The target is a GlxA family transcriptional regulator with an amidase domain, from Acidobacteriaceae, and this sequence may be just one domain of it: MRTLERAFIEEFGKSMFQCQVDARLAFAQTLLRWMPPPKISVVASMLGYDEPRDFHHFFEKHTGETPSAWGRKEREKAKLDIRLAAGSDELF

The starting binder is an antibody Fv: VH: QVQLVQSGAEVKKPGASVKVSCKASGYTFTDYPINWVRQATGQGLEWMGWIIPEGGRAGYAQKFQGRVTMTRNTSISTAYMELSSLRSEDTAVYYCARALAPDYPLVMLYWGQGTTVTVSS VL: QSVLTQPPSVSAAPGQKVTISCSGSSSNIGSGDVSWYQQLPGTAPKLLIYDNNERKSGIPDRFSGSKSGTSATLGITGLQTGDEADYYCGTPEKGYLVTEVFGGGTKLTVL

This is the structural model for those sequences.
Amino acid sequence: MRTLERAFIEEFGKSMFQCQVDARLAFAQTLLRWMPPPKISVVASMLGYDEPRDFHHFFEKHTGETPSAWGRKEREKAKLDIRLAAGSDELF
Amino acid sequence: QVQLVQSGAEVKKPGASVKVSCKASGYTFTDYPINWVRQATGQGLEWMGWIIPEGGRAGYAQKFQGRVTMTRNTSISTAYMELSSLRSEDTAVYYCARALAPDYPLVMLYWGQGTTVTVSS
Amino acid sequence: QSVLTQPPSVSAAPGQKVTISCSGSSSNIGSGDVSWYQQLPGTAPKLLIYDNNERKSGIPDRFSGSKSGTSATLGITGLQTGDEADYYCGTPEKGYLVTEVFGGGTKLTVL
Repeated sequence: MRTLERAFIEEFGKSMFQCQVDARLAFAQTLLRWMPPPKISVVASMLGYDEPRDFHHFFEKHTGETPSAWGRKEREKAKLDIRLAAGSDELF
Repeated sequence: QVQLVQSGAEVKKPGASVKVSCKASGYTFTDYPINWVRQATGQGLEWMGWIIPEGGRAGYAQKFQGRVTMTRNTSISTAYMELSSLRSEDTAVYYCARALAPDYPLVMLYWGQGTTVTVSS
Repeated sequence: QSVLTQPPSVSAAPGQKVTISCSGSSSNIGSGDVSWYQQLPGTAPKLLIYDNNERKSGIPDRFSGSKSGTSATLGITGLQTGDEADYYCGTPEKGYLVTEVFGGGTKLTVL
């Protein structure tokens, strides 16, 4: 009983924590892909960080890149992708 | 066949509020930001703000901060713009416009037909 | 007063070419990409150009856009009477939030 309760709480807590990380990261990445993106301090604030440096640390920890570098790279890819794809509104 | 259909014309007195609706169809409503833009008679376009339907977060032009609220109801694919403390200079046609792409929030591809709001004593 | 400066009007004969300028600053055109919108009388605006020079799908190639420094230009060749409209430039404004600014508009008359 006691051992199983601890194992359940640890697995459940880890799963909930990882879902929060994934959701927070996904939202940050969405904003960083905007053309143009919000300032990094605004992105941090929208995610509920009081200090932008805490957001920078979170982002680098989970992606291996600074928010600025990651966003720039992704926006360059997105511009290329939209130009290579056929437009959604074709001539007749 | 993306379509944005706005609510009908409004006549208001100074100091009142107006809430304009914008019903979207033909696409996944939650994937694209919605902008609000107004145009007084014979004048240019004036950007008011955007809303991200996923999560409901909005950003406003500084001129309207404190008077404008942008919301949405995702279950009926509808965006709203409410402007309070109306003045005669708020008389304009109000447009909603969908972003070109999720990553291009400020490029306005599809526009509603416009809603005329008249503010007079 | 608009943040971006456009000439109030331009005119030319059918078949001719016009250009419409859009002048801004380092905080808008100098740091962001320009879009162009056409507004026919009594209608909502219509996107023509985004990313400075990319035509929206279905827009004929006689419409073109360019940007240099803090200024942008819309070019229209082979003018048709159906091109009579108001034309607006728009671009992001650098600041705390991501915001948009428009030019004052240019009325094109085809004589």

Residues are numbered sequentially along each chain, not by an antibody scheme. Every structure and binding effect here is computed rather than measured.

The site centers on a target loop running from Trp34 to Pro38. Heavy-chain Trp50, Ile52 and Pro105 and light-chain Val98 gather around the target's Trp34. The target's neighboring helices offer a nonpolar patch at Phe27, Val42 and Met46, and a mixed surface where Ile82 lies beside the positively charged Lys79 and Arg83. Each mutant is built on and compared with the best design so far, called the reference.

Following heavy-chain Gly55 to Phe, the binder is predicted to bind the target far more tightly. Glycine at this CDR-H2 position makes no lasting contact, whereas phenylalanine lies against the target's Ala26, Phe27 and Thr30. Covering this helical surface with a nonpolar side chain probably accounts for the gain. This mutant becomes the reference.

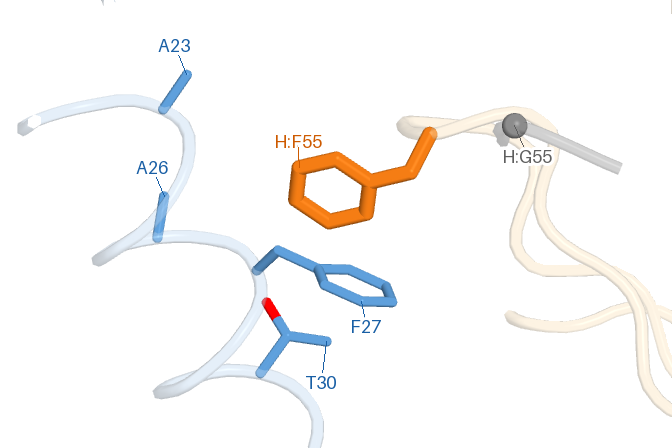
Heavy-chain Gly55 to Phe, with the old residue in gray, the new in orange, and target Ala23, Ala26, Phe27 and Thr30 in blue. In every panel, a dashed line is a polar contact in that particular model; some don't hold up in repeat predictions, and the text doesn't count them.

With heavy-chain Arg57 to Trp and light-chain Pro92 to Met, the binder's predicted hold loosens sharply. In the reference, the arginine rests on target Phe27 and Met46 and hydrogen-bonds to the latter's backbone, while the CDR-L3 proline meets target Pro36. The mutant cannot be placed reliably on the target, so its contacts offer no explanation. Neither mutation is kept.

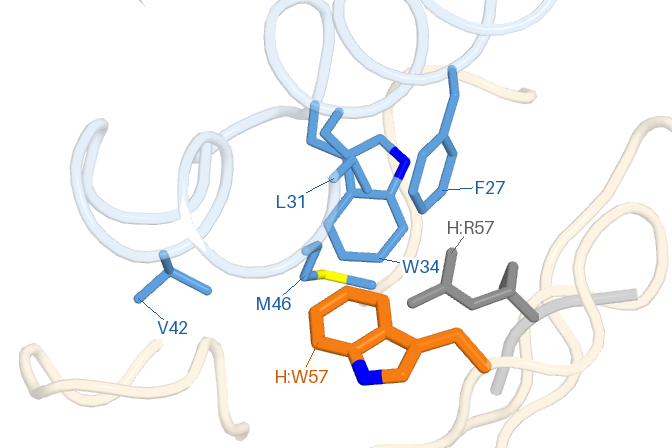
Heavy-chain Arg57 to Trp, with target Phe27, Leu31, Trp34, Val42 and Met46.

The computed outcome of heavy-chain Leu100 to Lys is a large loss of binding. This CDR-H3 leucine has no consistent target contact in the reference, and the mutant has no dependable bound structure. A charge here may disturb the packing of the loop, though the contacts cannot show this. Leucine stays.

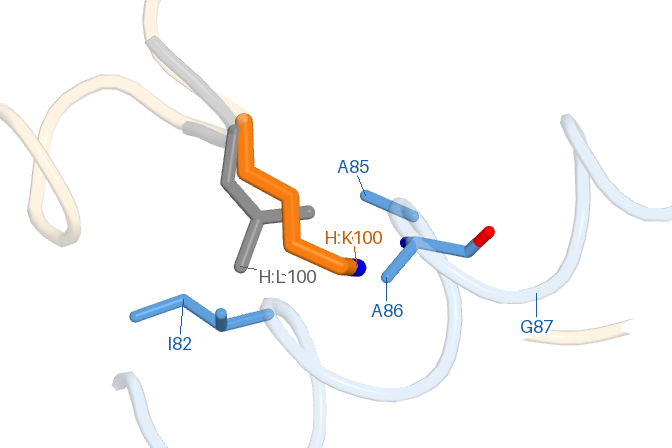
Heavy-chain Leu100 to Lys, overlaid on the reference pose near target Ile82, Ala85 and Ala86.

Heavy-chain Ile52 to Gly is expected to weaken binding greatly. Removing this CDR-H2 side chain takes away its contact with target Trp34. Its neighbors suffer too: heavy-chain Phe55 leaves target Ala26 and Thr30, and heavy-chain Arg57 loses its hydrogen bond to target Met46. The isoleucine seems both to cover the tryptophan and to brace its own loop, and it is retained.

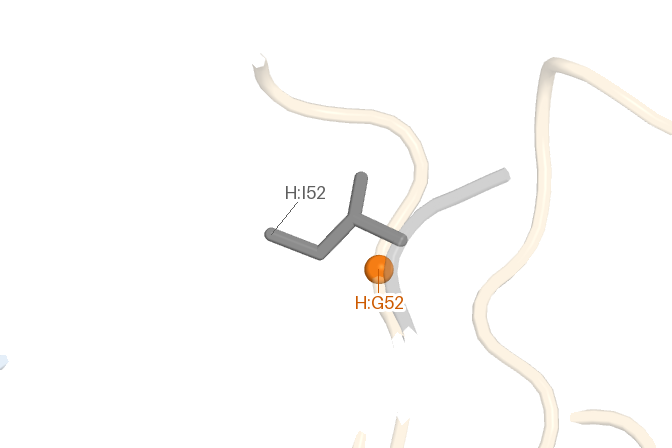
Heavy-chain Ile52 to Gly, with the reference binder overlaid on the mutant's pose.

Following heavy-chain Pro105 to Ile and Leu109 to Asp, both in CDR-H3, the binder is predicted to bind much less tightly. The proline sits against target Trp34, while the leucine has no regular partner on the target. No trustworthy pose emerges for the mutant. Aspartate may be poorly tolerated in a leucine's place, but the two effects cannot be separated here, and the reference stands.

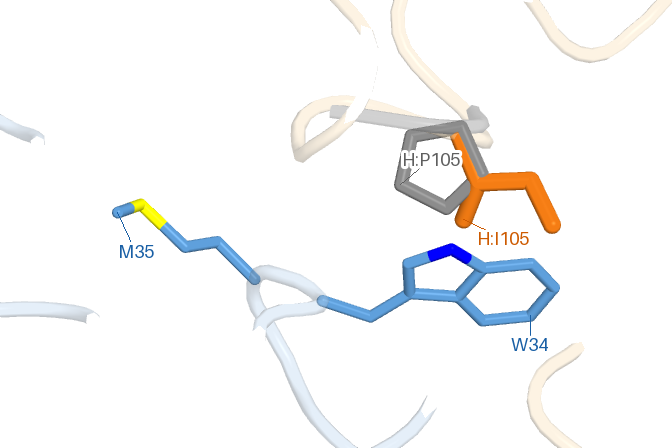
Heavy-chain Pro105 to Ile, overlaid on the reference pose beside target Trp34 and Met35.

With heavy-chain Trp50 to Leu and light-chain Tyr96 to Leu, the modelled hold on the target loosens. The original rings, in CDR-H2 and CDR-L3, press against target Trp34 and Val42 respectively, and each leucine only grazes the same partner. Being hydrophobic is apparently not enough when a side chain lacks the reach. Both mutations are dropped.

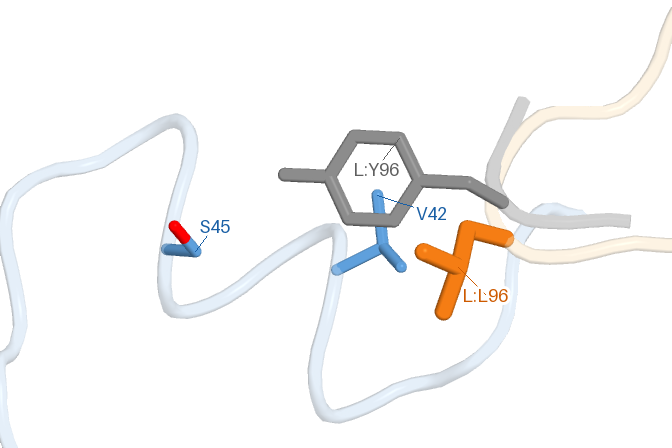
Light-chain Tyr96 to Leu, with target Val42 and Ser45.

The predicted outcome of heavy-chain Asp103 to Ile together with light-chain Lys56 to Pro is a gain in binding. The CDR-H3 aspartate touches target Arg33 and forms a backbone-to-backbone hydrogen bond with target Met35. Isoleucine keeps both and adds packing against the target's Met35, Ala78, Lys79 and Ile82, a reminder that even lysine offers nonpolar surface along its stem. In CDR-L2, the proline gives up only a glancing contact with target Asp89. The contacts point to the isoleucine, although neither mutation is tested alone. Both enter the new reference.

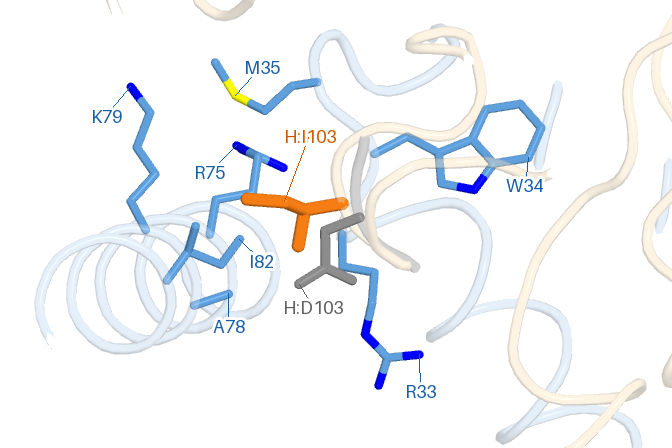
Heavy-chain Asp103 to Ile, with target Arg33, Met35, Ala78, Lys79 and Ile82.

What heavy-chain Ile52 to Lys and light-chain Asp51 to Gln do to predicted binding is weaken it severely. In the reference, the isoleucine adjoins target Trp34 and the CDR-L2 aspartate forms a salt bridge with target Lys79. The mutant's placement is uncertain, but adding a charge to a nonpolar cluster and removing one from an ion pair could each be costly. The reference is unchanged.

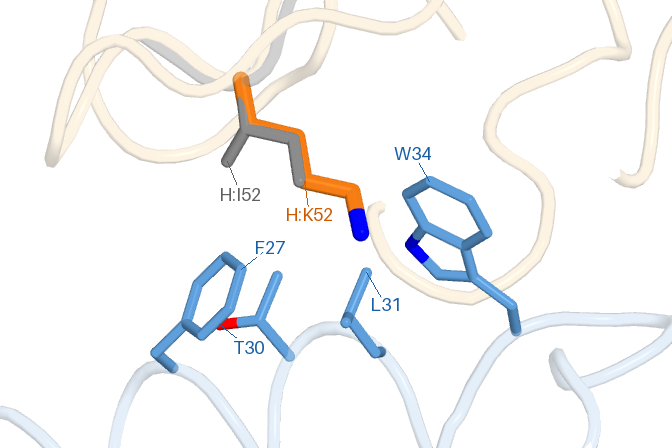
Heavy-chain Ile52 to Lys, overlaid on the reference pose near target Phe27, Thr30, Leu31 and Trp34.

Following heavy-chain Pro105 to Ile and light-chain Tyr50 to Val, the binder is expected to bind less tightly. Isoleucine still meets target Trp34, and the light-chain framework position trades a faint touch on target Ile82 for packing against target Phe92. However, target Lys79 loses both its contact with heavy-chain Ile103 and its salt bridge to light-chain Asp51. The cost may therefore arise away from the mutated residues. Neither is carried forward.

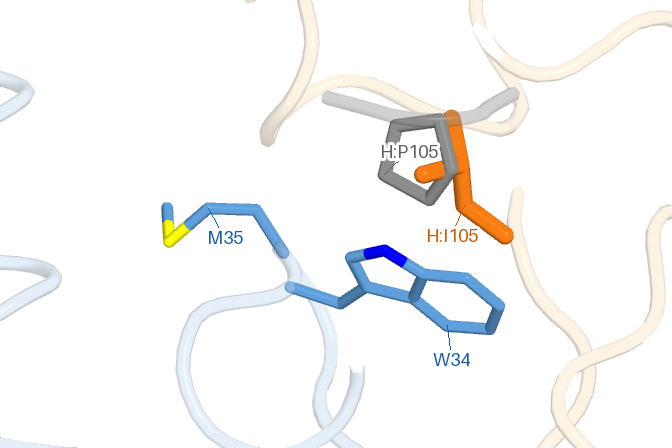
Heavy-chain Pro105 to Ile, with target Trp34 and Met35.

With heavy-chain Arg57 to Tyr and light-chain Glu100 to Ala, the computed hold on the target tightens. Tyrosine gives up arginine's hydrogen bond but stays against target Phe27 and Met46, which plausibly suit an uncharged ring. The CDR-L3 position has no stable target contact before or after. Elsewhere, heavy-chain Ala101 now reaches target Ile82, and heavy-chain Ile103 reaches target Arg75. Credit belongs to the pair, and this mutant becomes the reference.

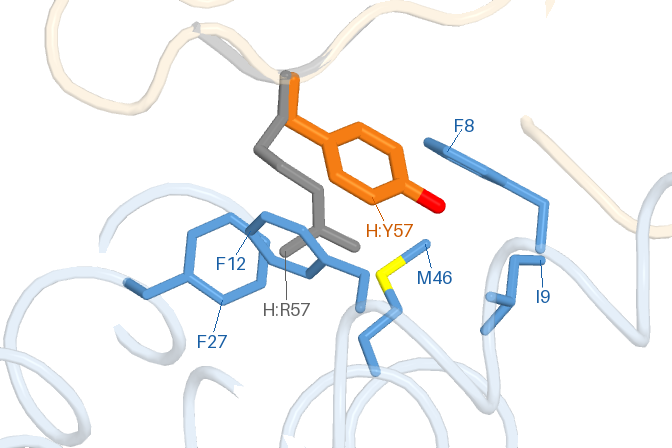
Heavy-chain Arg57 to Tyr, with the previous binder overlaid on the mutant's pose near target Phe12, Phe27 and Met46.

The outcome of heavy-chain Tyr57 to Trp and light-chain Arg55 to Val is a predicted loss of binding. Tryptophan keeps target Met46 but loses Phe27, suggesting that the larger ring fits this patch less well. In CDR-L2, a marginal contact with target Ala86 disappears, as does the salt bridge from light-chain Asp51 to target Arg83. Either mutation could be responsible, and both are set aside.

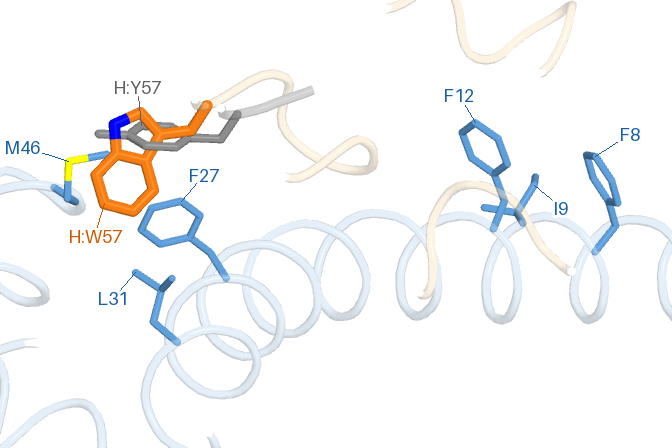
Heavy-chain Tyr57 to Trp, with target Phe12, Phe27, Leu31 and Met46.

Heavy-chain Ile103 to Pro weakens modelled binding. Proline preserves the backbone hydrogen bond to target Met35 and the contacts with target Ala78 and Ile82, but no longer packs against the target's Arg33, Met35, Arg75 or Lys79. Heavy-chain Ile52 also parts from target Thr30. New light-chain contacts, including a salt bridge from its Asp33 to target Lys79, apparently do not make up for the narrower coverage. Isoleucine stays.

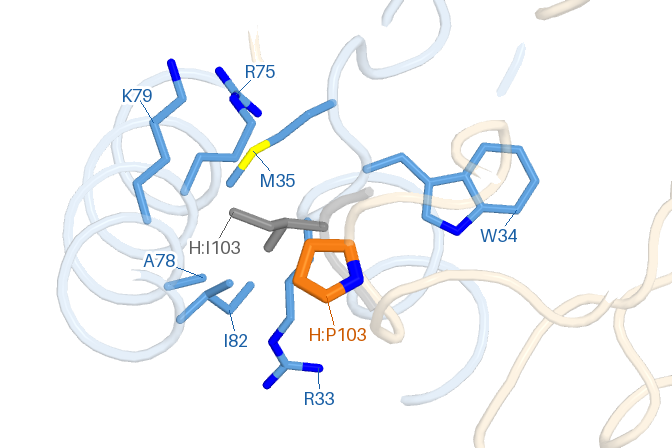
Heavy-chain Ile103 to Pro, with target Arg33, Met35, Arg75, Ala78, Lys79 and Ile82.

Following heavy-chain Ala101 to Phe and Pro105 to Leu, the binder is predicted to bind far less tightly. Locally, both CDR-H3 mutations look reasonable: phenylalanine keeps target Ile82 and adds target Leu91 and Phe92, while leucine still meets target Trp34. Yet heavy-chain Ile52 loses target Thr30 to heavy-chain Phe55, heavy-chain Ile103 loses target Arg75, and light-chain Val98 comes off target Trp34. The added bulk may unsettle the center of the interface, and the mutant is discarded.

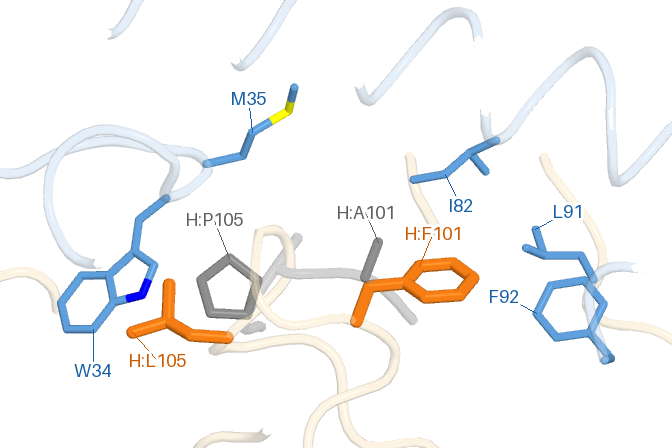
Heavy-chain Ala101 to Phe and Pro105 to Leu, with target Trp34, Met35, Ile82, Leu91 and Phe92.

With heavy-chain Pro105 to Tyr, the expected hold on the target loosens. Tyrosine touches more than proline does, spanning target Trp34, Met35 and Pro36 and hydrogen-bonding to the backbone of the last. But despite other small gains, heavy-chain Ile52 and Ile103 and light-chain Val98 lose the same contacts as in the previous mutant. The compact, rigid proline probably lets its neighbors seat properly, and it remains.

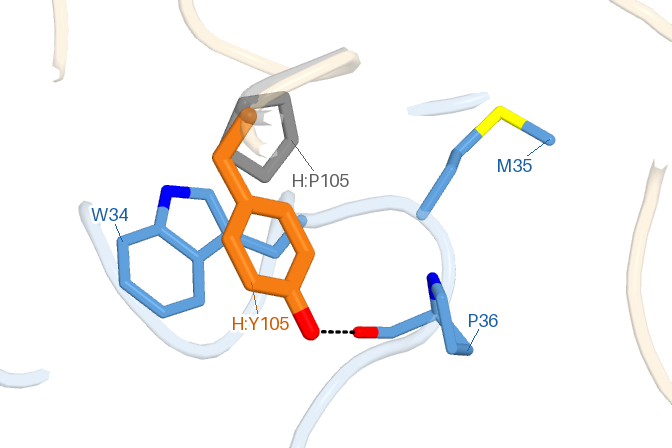
Heavy-chain Pro105 to Tyr, with target Trp34, Met35 and Pro36.

The computed outcome of heavy-chain Ile103 to Met and light-chain Asp33 to Gln is a loss of binding. Methionine keeps the backbone hydrogen bond and much of the packing, but misses target Arg33 and Ile82. The CDR-L1 glutamine meets target Met35 more fully than aspartate does, while heavy-chain Ile52 and light-chain Val98 again lose target Thr30 and Trp34 respectively. Isoleucine's branched shape may fit better, though the glutamine could share the blame. The reference stands.

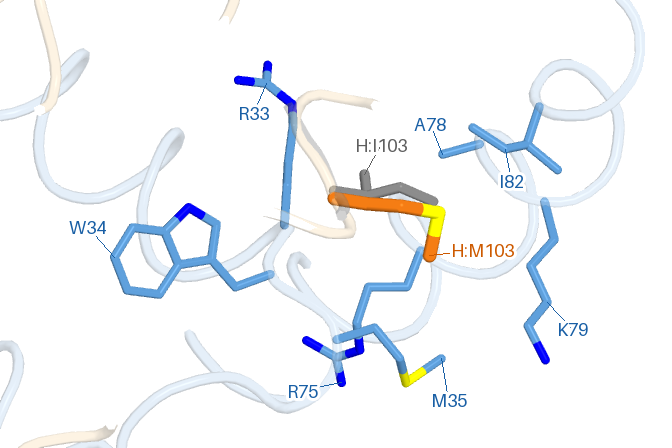
Heavy-chain Ile103 to Met, with target Arg33, Met35, Arg75, Ala78, Lys79 and Ile82.

Heavy-chain Phe55 to Pro is predicted to leave binding about as it is. Proline keeps target Phe27 and exchanges target Ala26 for Phe12 and Met16, while heavy-chain Ile52 slips off target Thr30. This suggests that the position needs nonpolar contact near target Phe27 more than it needs an aromatic ring. With no clear gain, the reference keeps phenylalanine.

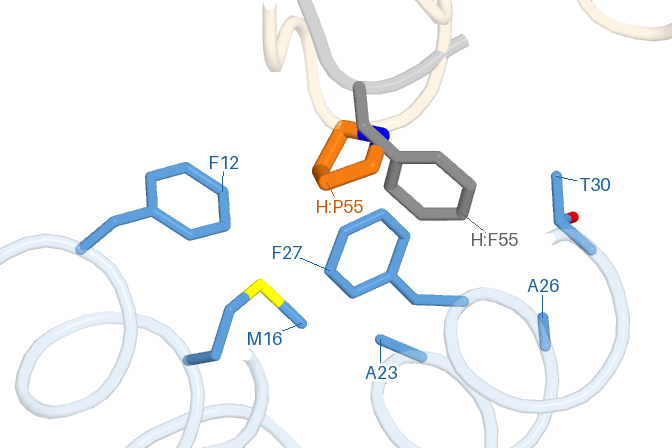
Heavy-chain Phe55 to Pro, with target Phe12, Met16, Ala26 and Phe27.

Following light-chain Leu97 to Arg, the binder is expected to bind much less tightly. This CDR-L3 leucine only brushes target Val42 and Met46, and arginine brushes just the valine. The whole binder shifts, however, making some new contacts while heavy-chain Ile52, Ala101 and Ile103 lose target Thr30, Ile82 and Arg75 respectively. A long, charged side chain is probably hard to accommodate beside this nonpolar patch, and the mutation is not kept.

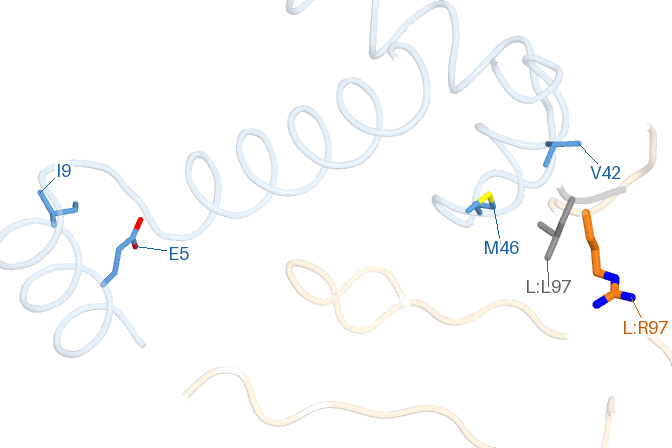
Light-chain Leu97 to Arg, with target Glu5, Ile9, Val42 and Met46.

The best design of the series carries heavy-chain Gly55 to Phe, Arg57 to Tyr and Asp103 to Ile, with light-chain Lys56 to Pro and Glu100 to Ala. It is predicted to bind far better than the starting binder, and its interface is modelled with confidence.

Its sequence is: VH: QVQLVQSGAEVKKPGASVKVSCKASGYTFTDYPINWVRQATGQGLEWMGWIIPEFGYAGYAQKFQGRVTMTRNTSISTAYMELSSLRSEDTAVYYCARALAPIYPLVMLYWGQGTTVTVSS VL: QSVLTQPPSVSAAPGQKVTISCSGSSSNIGSGDVSWYQQLPGTAPKLLIYDNNERPSGIPDRFSGSKSGTSATLGITGLQTGDEADYYCGTPEKGYLVTAVFGGGTKLTVL

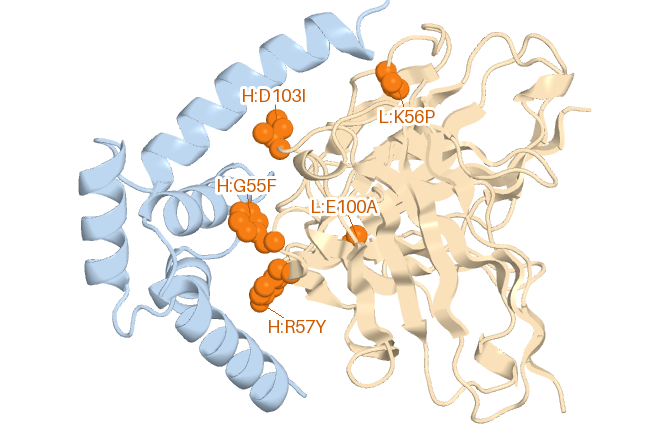
The final complex, with the target in pale blue, the binder in pale orange and the side chains that differ from the start as orange spheres.

The predictions favor a binder that encloses target Trp34 with closely fitting nonpolar residues: heavy-chain Trp50, Ile52 and Pro105, and light-chain Val98. Near target Phe27, they favor phenylalanine or proline over glycine at heavy-chain position 55, and a tyrosine at heavy-chain position 57 that also reaches target Met46. At heavy-chain position 103 they prefer isoleucine, which bridges the target's loop and the helix bearing its Ile82. Acidic light-chain Asp51 and Glu54 complement that helix's Lys79 and Arg83, while light-chain Tyr96 covers target Val42.

The predictions argue against stripping the side chain from heavy-chain Ile52, replacing heavy-chain Pro105 with something larger, or putting a positive charge in place of heavy-chain Leu100 or light-chain Leu97. Lysine at heavy-chain position 52 and tryptophan at heavy-chain position 57 also fare poorly, though both appear only in paired mutations. Above all, the predictions favor added contacts that leave the existing fit around target Trp34 intact.